The target is a polymerase nucleotidyl transferase domain-containing protein from Hymenobacter.

Target sequence: MQQLPLSLDYVRQVVAEYFADKPVKKVQVFGSYARGEATAESDLDLLLEMEHPVGFAFFDYARNLEERLGLKVDVGTGVSEYIMRYIQRDLKTIYERAQRQAA

Starting minibinder: QKEKEEALEHLPKAKERLDELIEEREQGGNDNYEEELAEIAIELFTLYGFRIRKAGDPEGREIVRELLEEMAKYDPEYKEELDEILERVQ

A model of the two together, with the target as the first chain:
Amino acid sequence: MQQLPLSLDYVRQVVAEYFADKPVKKVQVFGSYARGEATAESDLDLLLEMEHPVGFAFFDYARNLEERLGLKVDVGTGVSEYIMRYIQRDLKTIYERAQRQAA
Amino acid sequence: QKEKEEALEHLPKAKERLDELIEEREQGGNDNYEEELAEIAIELFTLYGFRIRKAGDPEGREIVRELLEEMAKYDPEYKEELDEILERVQ
């Protein structure tokens, strides 16, 4: 069993396993987890970069991760420059699909 | 103050997209209806969770809720999914 707040190493592990077979290029954390200020009550805030749209299946990601991690997870994608100004300084990449463009 | 005003600008654009999508469907076609509906819902959900809730913007929250409720009433096929999203917009 994992204690709250979770370590980022554990979050990285679960996120990498979960998203490996999903059309997600990159996952970044922001907020209290990214700042090292998370408490047992903190949500995990995740910004996703999608390879392509997935429709309403997008909303399953938060629920499935909550089941695996045992805490509340917020996910989002496609943020405007407006939103990015408020979250950008905290962003940490915790998962990124290997690039295919080495040529 | 300006941040709240900027968030309110994005919400009218989402409403406009929803109105256009509904009109296209009522006129007998939009091959991408499901995908476009989901994109609007994702945009509203992201704006809510990442900014509106964190900023303490009750007007923005109510507009997001009203749009999601309109989507759920208009389209019973996705009502269950949209109602679940509504439960997360508190």

All structures and effects on binding described here come from computation, not experiment.

## Mutant 1

Q: How does R53E+K54V+Y78I compare with the starting binder, our first reference?

A: Predicted affinity is far lower, and the mutant cannot be placed reliably. In the reference, binder R53 and K54 form salt bridges with target D74 and D45, while binder Y78 rests against target F56. Reversing one positive charge and removing another probably suits this acidic patch poorly.

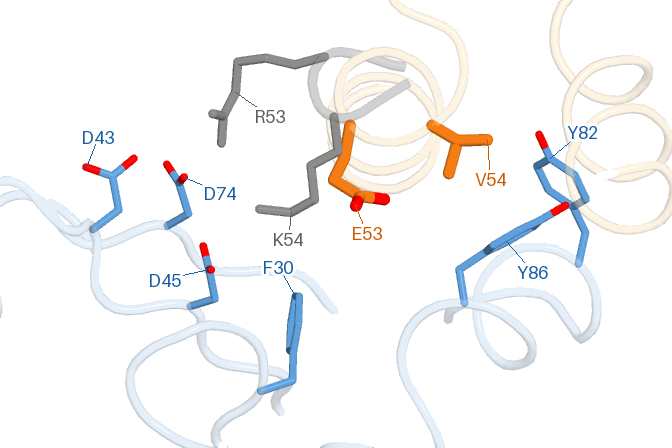
R53E+K54V laid onto the reference pose near target D45 and D74, with old side chains gray, new ones orange and target residues blue. These views use one predicted model apiece and draw its polar contacts as dashes; the text counts only contacts that most of the models share.

## Mutant 2

Q: What does H10G+F50L do?

A: It scores far below the reference. Binder F50 fills a hydrophobic pocket that includes target F30, L47, V75, V79, I83 and I87. Leucine keeps only F30 and V79, suggesting an underfilled pocket. H10G also removes a marginal contact and may weaken the binder's first helix.

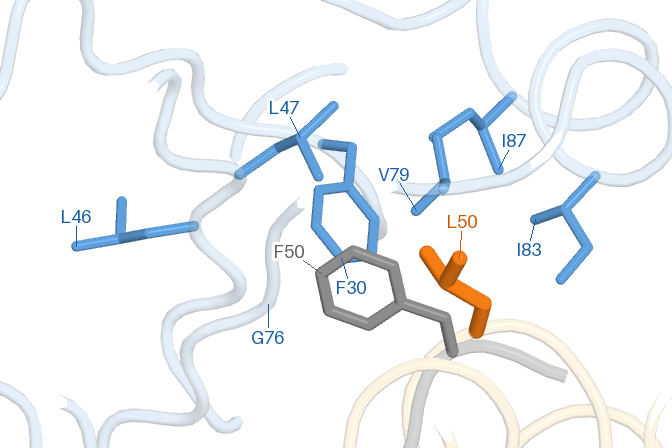
F50L amid target F30, V79, I83 and I87.

## Mutant 3

Q: How does E34M+A38S+A41F fare?

A: It is far inferior by the score, with no dependable binding geometry. Binder A38 lay against target G55 and F56, and A41 against target F59. Added polarity or bulk may disturb that close fit, though E34M at the edge could contribute.

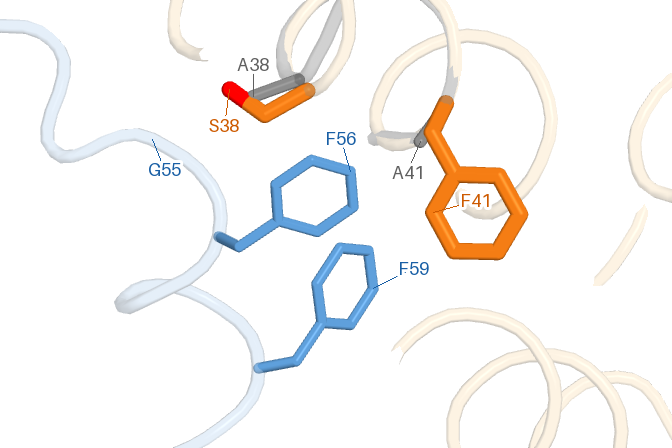
A38S+A41F beside target G55, F56 and F59.

## Mutant 4

Q: What follows from E39H+L47N?

A: The pair is predicted to destabilize the complex greatly. Binder N47 gains hydrogen bonds to target S80 but gives up leucine's contact with target I83, and H39 loses a faint touch on target P53. The new polar bonds apparently cannot repay the lost hydrophobic packing.

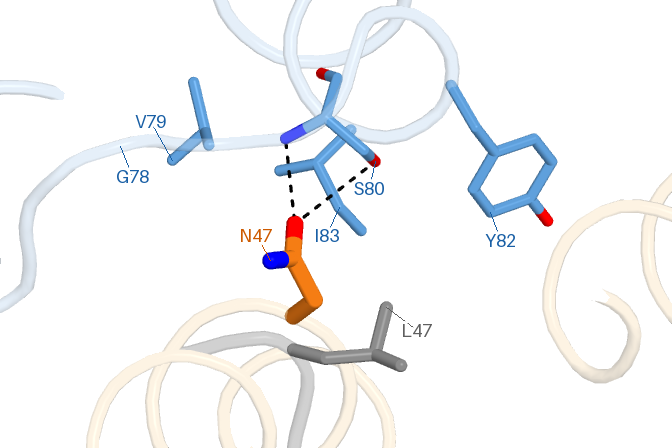
L47N near target V79, S80 and I83.

## Mutant 5

Q: Where does E3D+A41Q+L47K rank?

A: Far below the reference by the score, and its placement is uncertain. Binder A41 and L47 faced target F59 and I83, nonpolar partners that probably disfavor an amide and a charge. Binder E3, now shortened, had hydrogen-bonded to target Y82 and Y86.

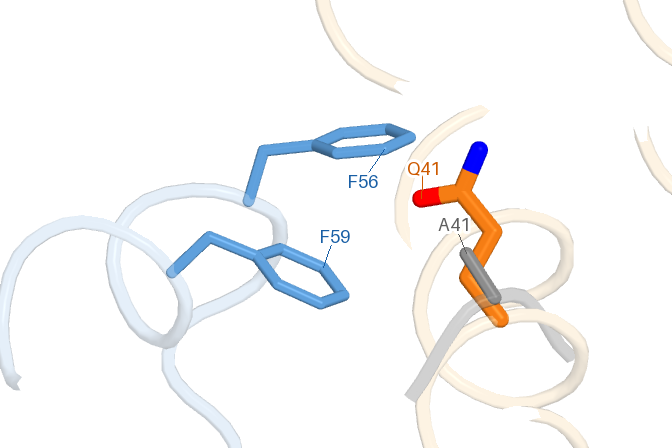
A41Q laid onto the reference pose beside target F56 and F59.

## Mutant 6

Q: What is the effect of E34A+F45M?

A: Predicted affinity is higher, and this mutant becomes the reference. Binder M45 lies against target F59 as phenylalanine did, and position 34 still only grazes target F56. Flexible methionine may fit more comfortably, but these unchanged contacts do not explain the gain.

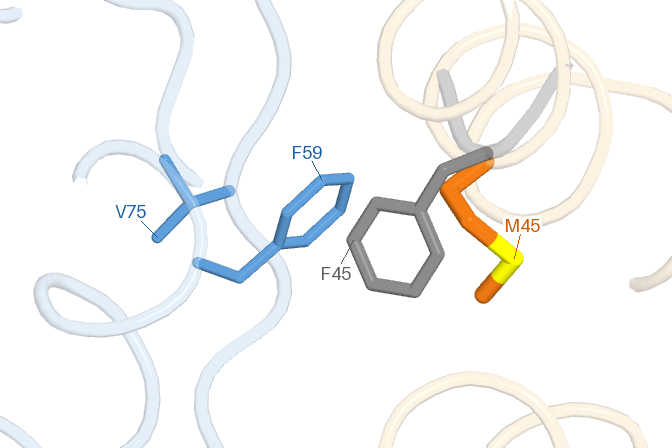
F45M near target F59 and V75.

## Mutant 7

Q: How does A38E+I42R+E81Q compare?

A: It scores far below the new reference and finds no convincing pose. Binder A38 and I42 covered target G55, F56, F58 and F59, where burying long charged side chains is probably costly. Binder E81 only skimmed target F56.

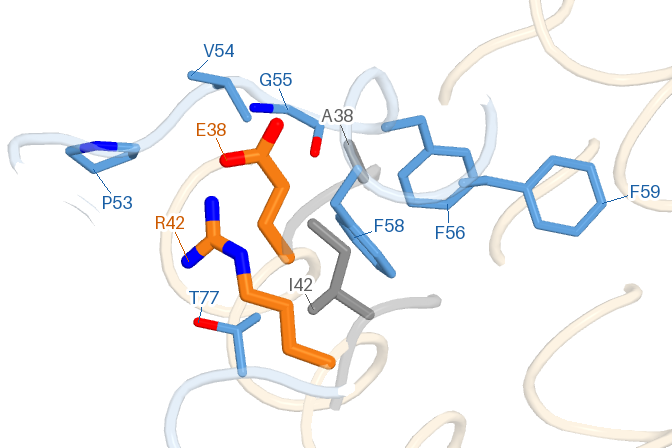
A38E+I42R near target G55, F56, F58 and F59.

## Mutant 8

Q: What happens with E35D+K54W?

A: Predicted affinity is much lower, with the arrangement left unresolved. Tryptophan cannot reproduce the salt bridge from binder K54 to target D45. That seems likelier to matter than shortening binder E35, which only brushed target P53.

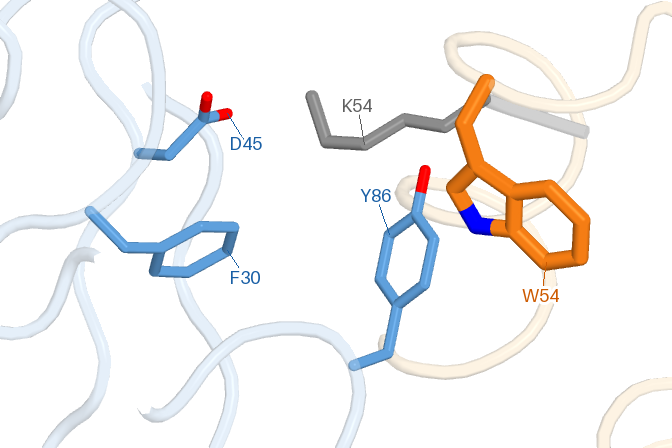
K54W laid onto the reference pose near target F30, D45 and Y86.

## Mutant 9

Q: What does L37D+E84M change?

A: It is predicted to destabilize the complex severely, leaving no trustworthy pose. Binder L37 covered target F56, and binder E84 paired with target R63. The substitutions put charge at a hydrophobic contact and remove it from a salt bridge; either could hurt.

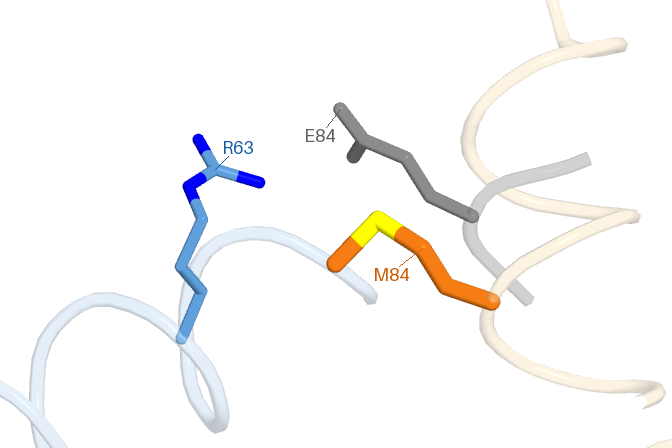
E84M laid onto the reference pose beside target R63.

## Mutant 10

Q: How does I42T+F50Y+R51Q score?

A: Far below the reference. Binder Y50 hydrogen-bonds to the backbone of target Y86 but loses target L47, V75, G76 and V79, as though its hydroxyl keeps the ring from seating. Binder T42 also loses target F59, and Q51 keeps a hydrogen bond to target Y82 without arginine's packing.

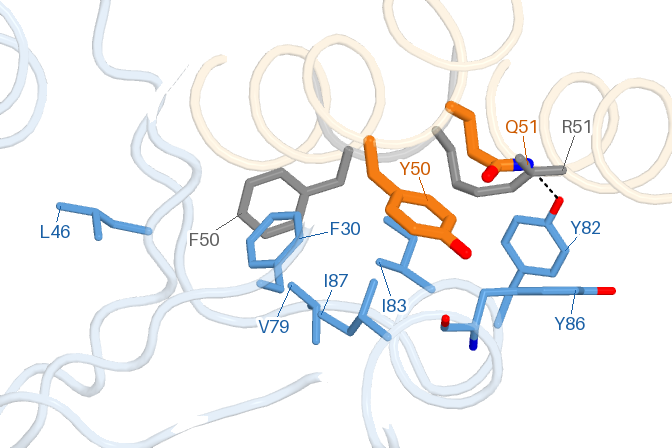
F50Y+R51Q among target F30, Y82, I83, Y86 and I87.

## Mutant 11

Q: What comes of A34L+K54L+L82V?

A: The mutant is far inferior by the score and cannot be positioned with confidence. Binder position 54 again lacks a charge for target D45. Binder A34 and L82 both bordered target F56, so resizing them may add to the loss.

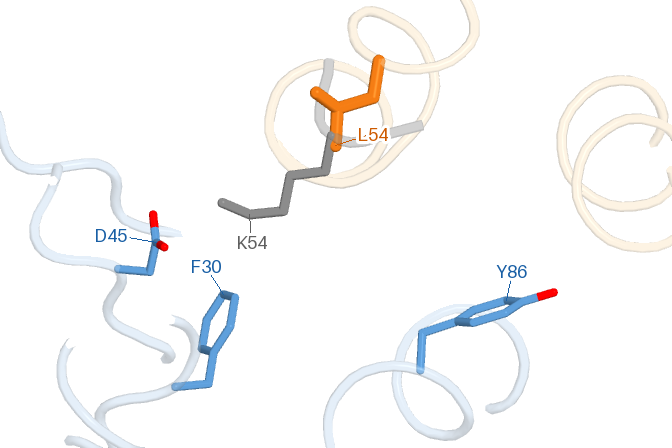
K54L near target F30, D45 and Y86.

## Mutant 12

Q: How does the complex respond to L37K+L47R+F50W?

A: Predicted affinity falls far lower, and no clear binding mode emerges. Charges replace the binder leucines that covered target F56 and I83, while tryptophan may be too large for the pocket that held binder F50. Their separate costs are unknown.

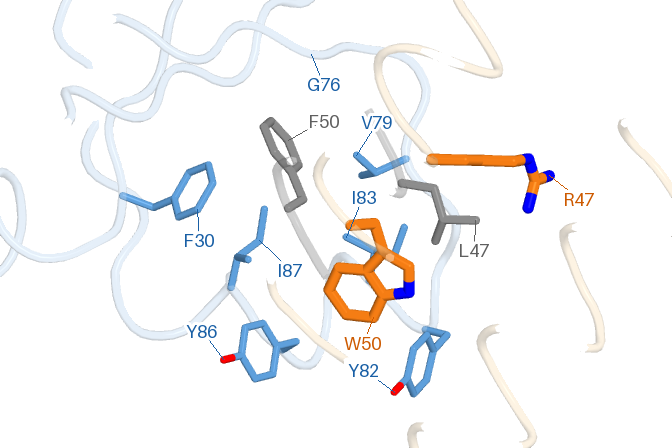
L47R+F50W laid onto the reference pose near target F30, V79 and I83.

## Mutant 13

Q: What about E3L+M45K+R88Q?

A: It scores about level with the reference, which stays. Binder K45 keeps contact with target F59 and adds a salt bridge to target D74. Binder Q88 loses arginine's links to target E66 and V73, while L3 trades a backbone hydrogen bond with target Y82 for contact with Y86. Gains and losses may cancel.

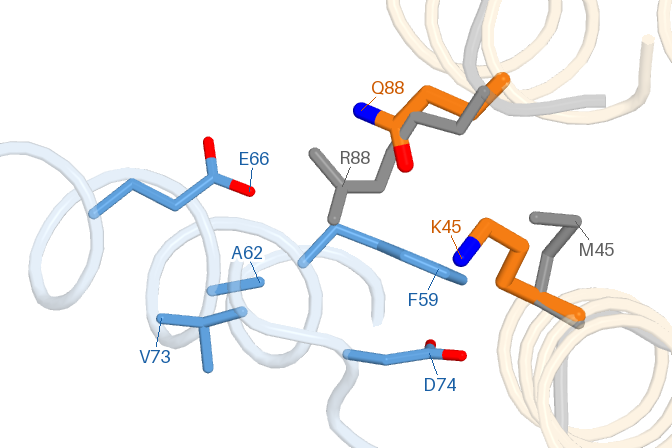
M45K+R88Q near target F59, E66, V73 and D74.

## Mutant 14

Q: Where does E3Y+A38M stand?

A: It is inferior by the score. Binder M38 reaches the same target G55 and F56 as alanine, so its bulk brings no new partner and may crowd the site. Binder Y3 retains only a faint contact with target Y82 where a backbone hydrogen bond had been.

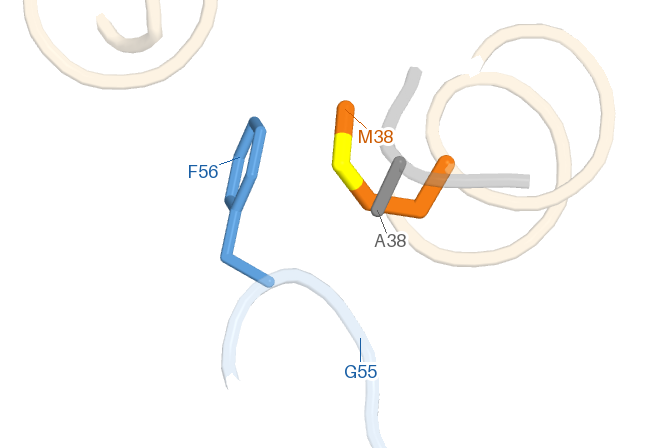
A38M against target G55 and F56.

## Mutant 15

Q: What results from A41M+L47A+K54Q?

A: Predicted affinity is far lower. Binder M41 still meets target F59, but A47 hardly reaches target I83, and Q54 loses the salt bridge to target D45. Binder R53 picks up D45, yet binder F50 and R51 shed contacts, suggesting a loosened interface.

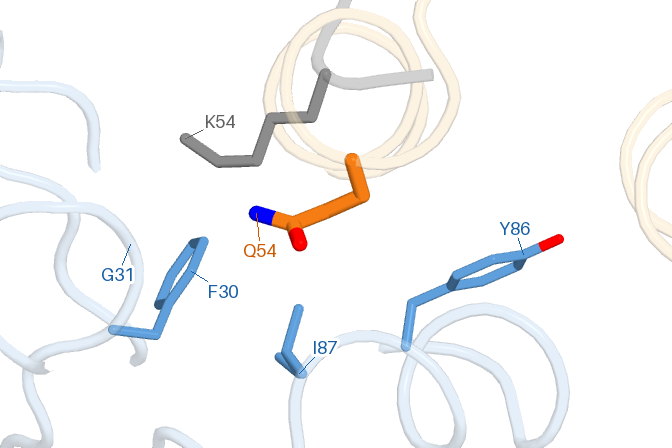
K54Q near target F30, Y86 and I87, with the old binder laid onto the new pose.

## Mutant 16

Q: How does A38Q+I42W+Y78V perform?

A: It scores far below the reference, without a credible pose. Larger side chains at binder 38 and 42 may overfill the space along target G55 to F59, while valine at binder 78 replaces a ring that lay against target F56.

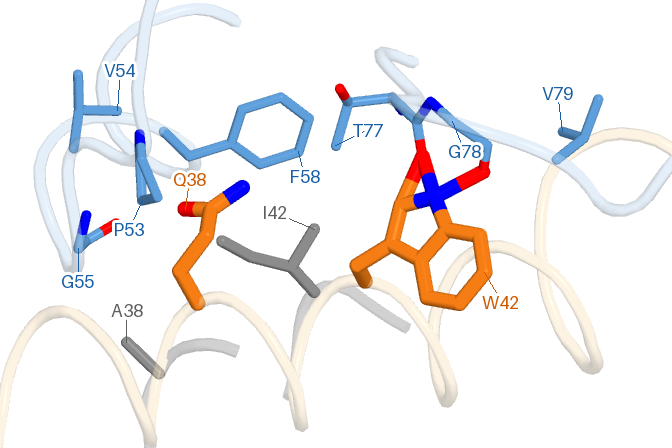
A38Q+I42W near target P53, G55, F58 and T77.

## Mutant 17

Q: What does H10E+R51V+R53K do?

A: It is predicted to stabilize the complex and becomes the reference. Binder E10 hydrogen-bonds to target S80 and touches I83. Binder V51 gives up target Y82 but gains I83 and keeps Y86, while K53 preserves salt bridges to target D43 and D74. Better coverage of I83 with the charge retained may explain the gain, though no substitution is isolated.

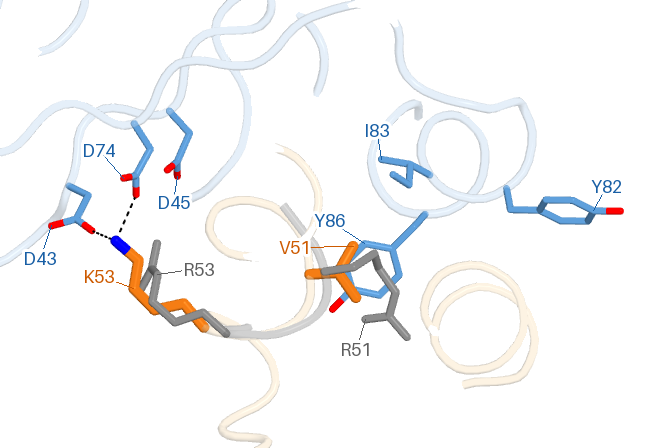
R51V+R53K near target D43, D74, I83 and Y86.

## Mutant 18

Q: How does E3P+I22H+G49N compare?

A: It is superior by the score and is carried forward. Binder N49 lies against target D74 and hydrogen-bonds to the backbone of target V75, where glycine offered almost nothing. That is a plausible source of the gain, although untested alone: binder P3 has weaker contacts with target R85 and Y86 than glutamate had, and position 22 has no lasting target contact before or after.

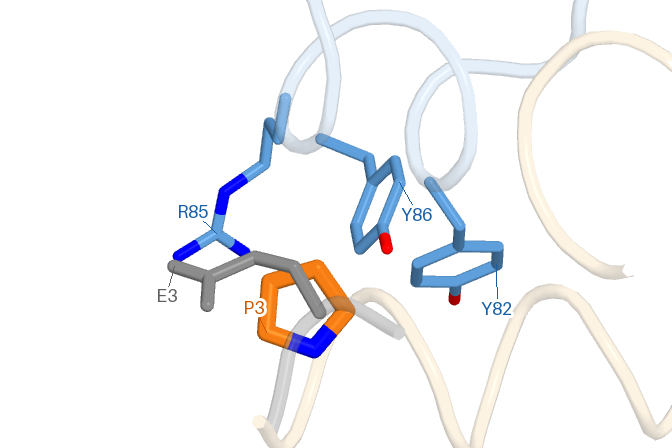
E3P beside target Y82, R85 and Y86.

## The final design

The best design overall is mutant 18, carrying E3P+H10E+I22H+E34A+F45M+G49N+R51V+R53K. It scores far above the starting binder, and its interface is predicted with confidence.

Final sequence: QKPKEEALEELPKAKERLDELHEEREQGGNDNYAEELAEIAIELMTLYNFVIKKAGDPEGREIVRELLEEMAKYDPEYKEELDEILERVQ

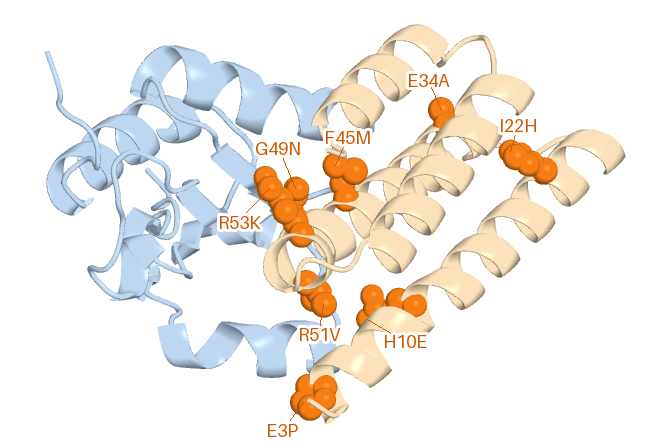
The final complex, with the target pale blue, the binder pale orange and side chains that differ from the start as orange spheres.

## What this target wants

The predictions favor phenylalanine at binder 50, in the pocket around target F30, V79 and I87, with binder L47 and V51 covering target I83. Along target G55 to F59, they favor small alanines at binder 38 and 41, framed by hydrophobic L37, I42, M45, Y78, L82 and I85.

Around these patches, the favored design matches charges: binder K53 and K54 meet target D43, D74 and D45, and binder E84 meets target R63. Binder R88 pairs with target E66 and D74, though it may be replaceable. Binder E10, T46 and N49 supply hydrogen bonds to target S80 and the T77 and V75 backbone.

The predictions disfavor replacing binder F50, enlarging A38 or A41, putting polar or charged groups at 37, 42 or 47, and removing the positive charge at 53 or 54. Because every mutant combines substitutions, these preferences are inferred from patterns across the series.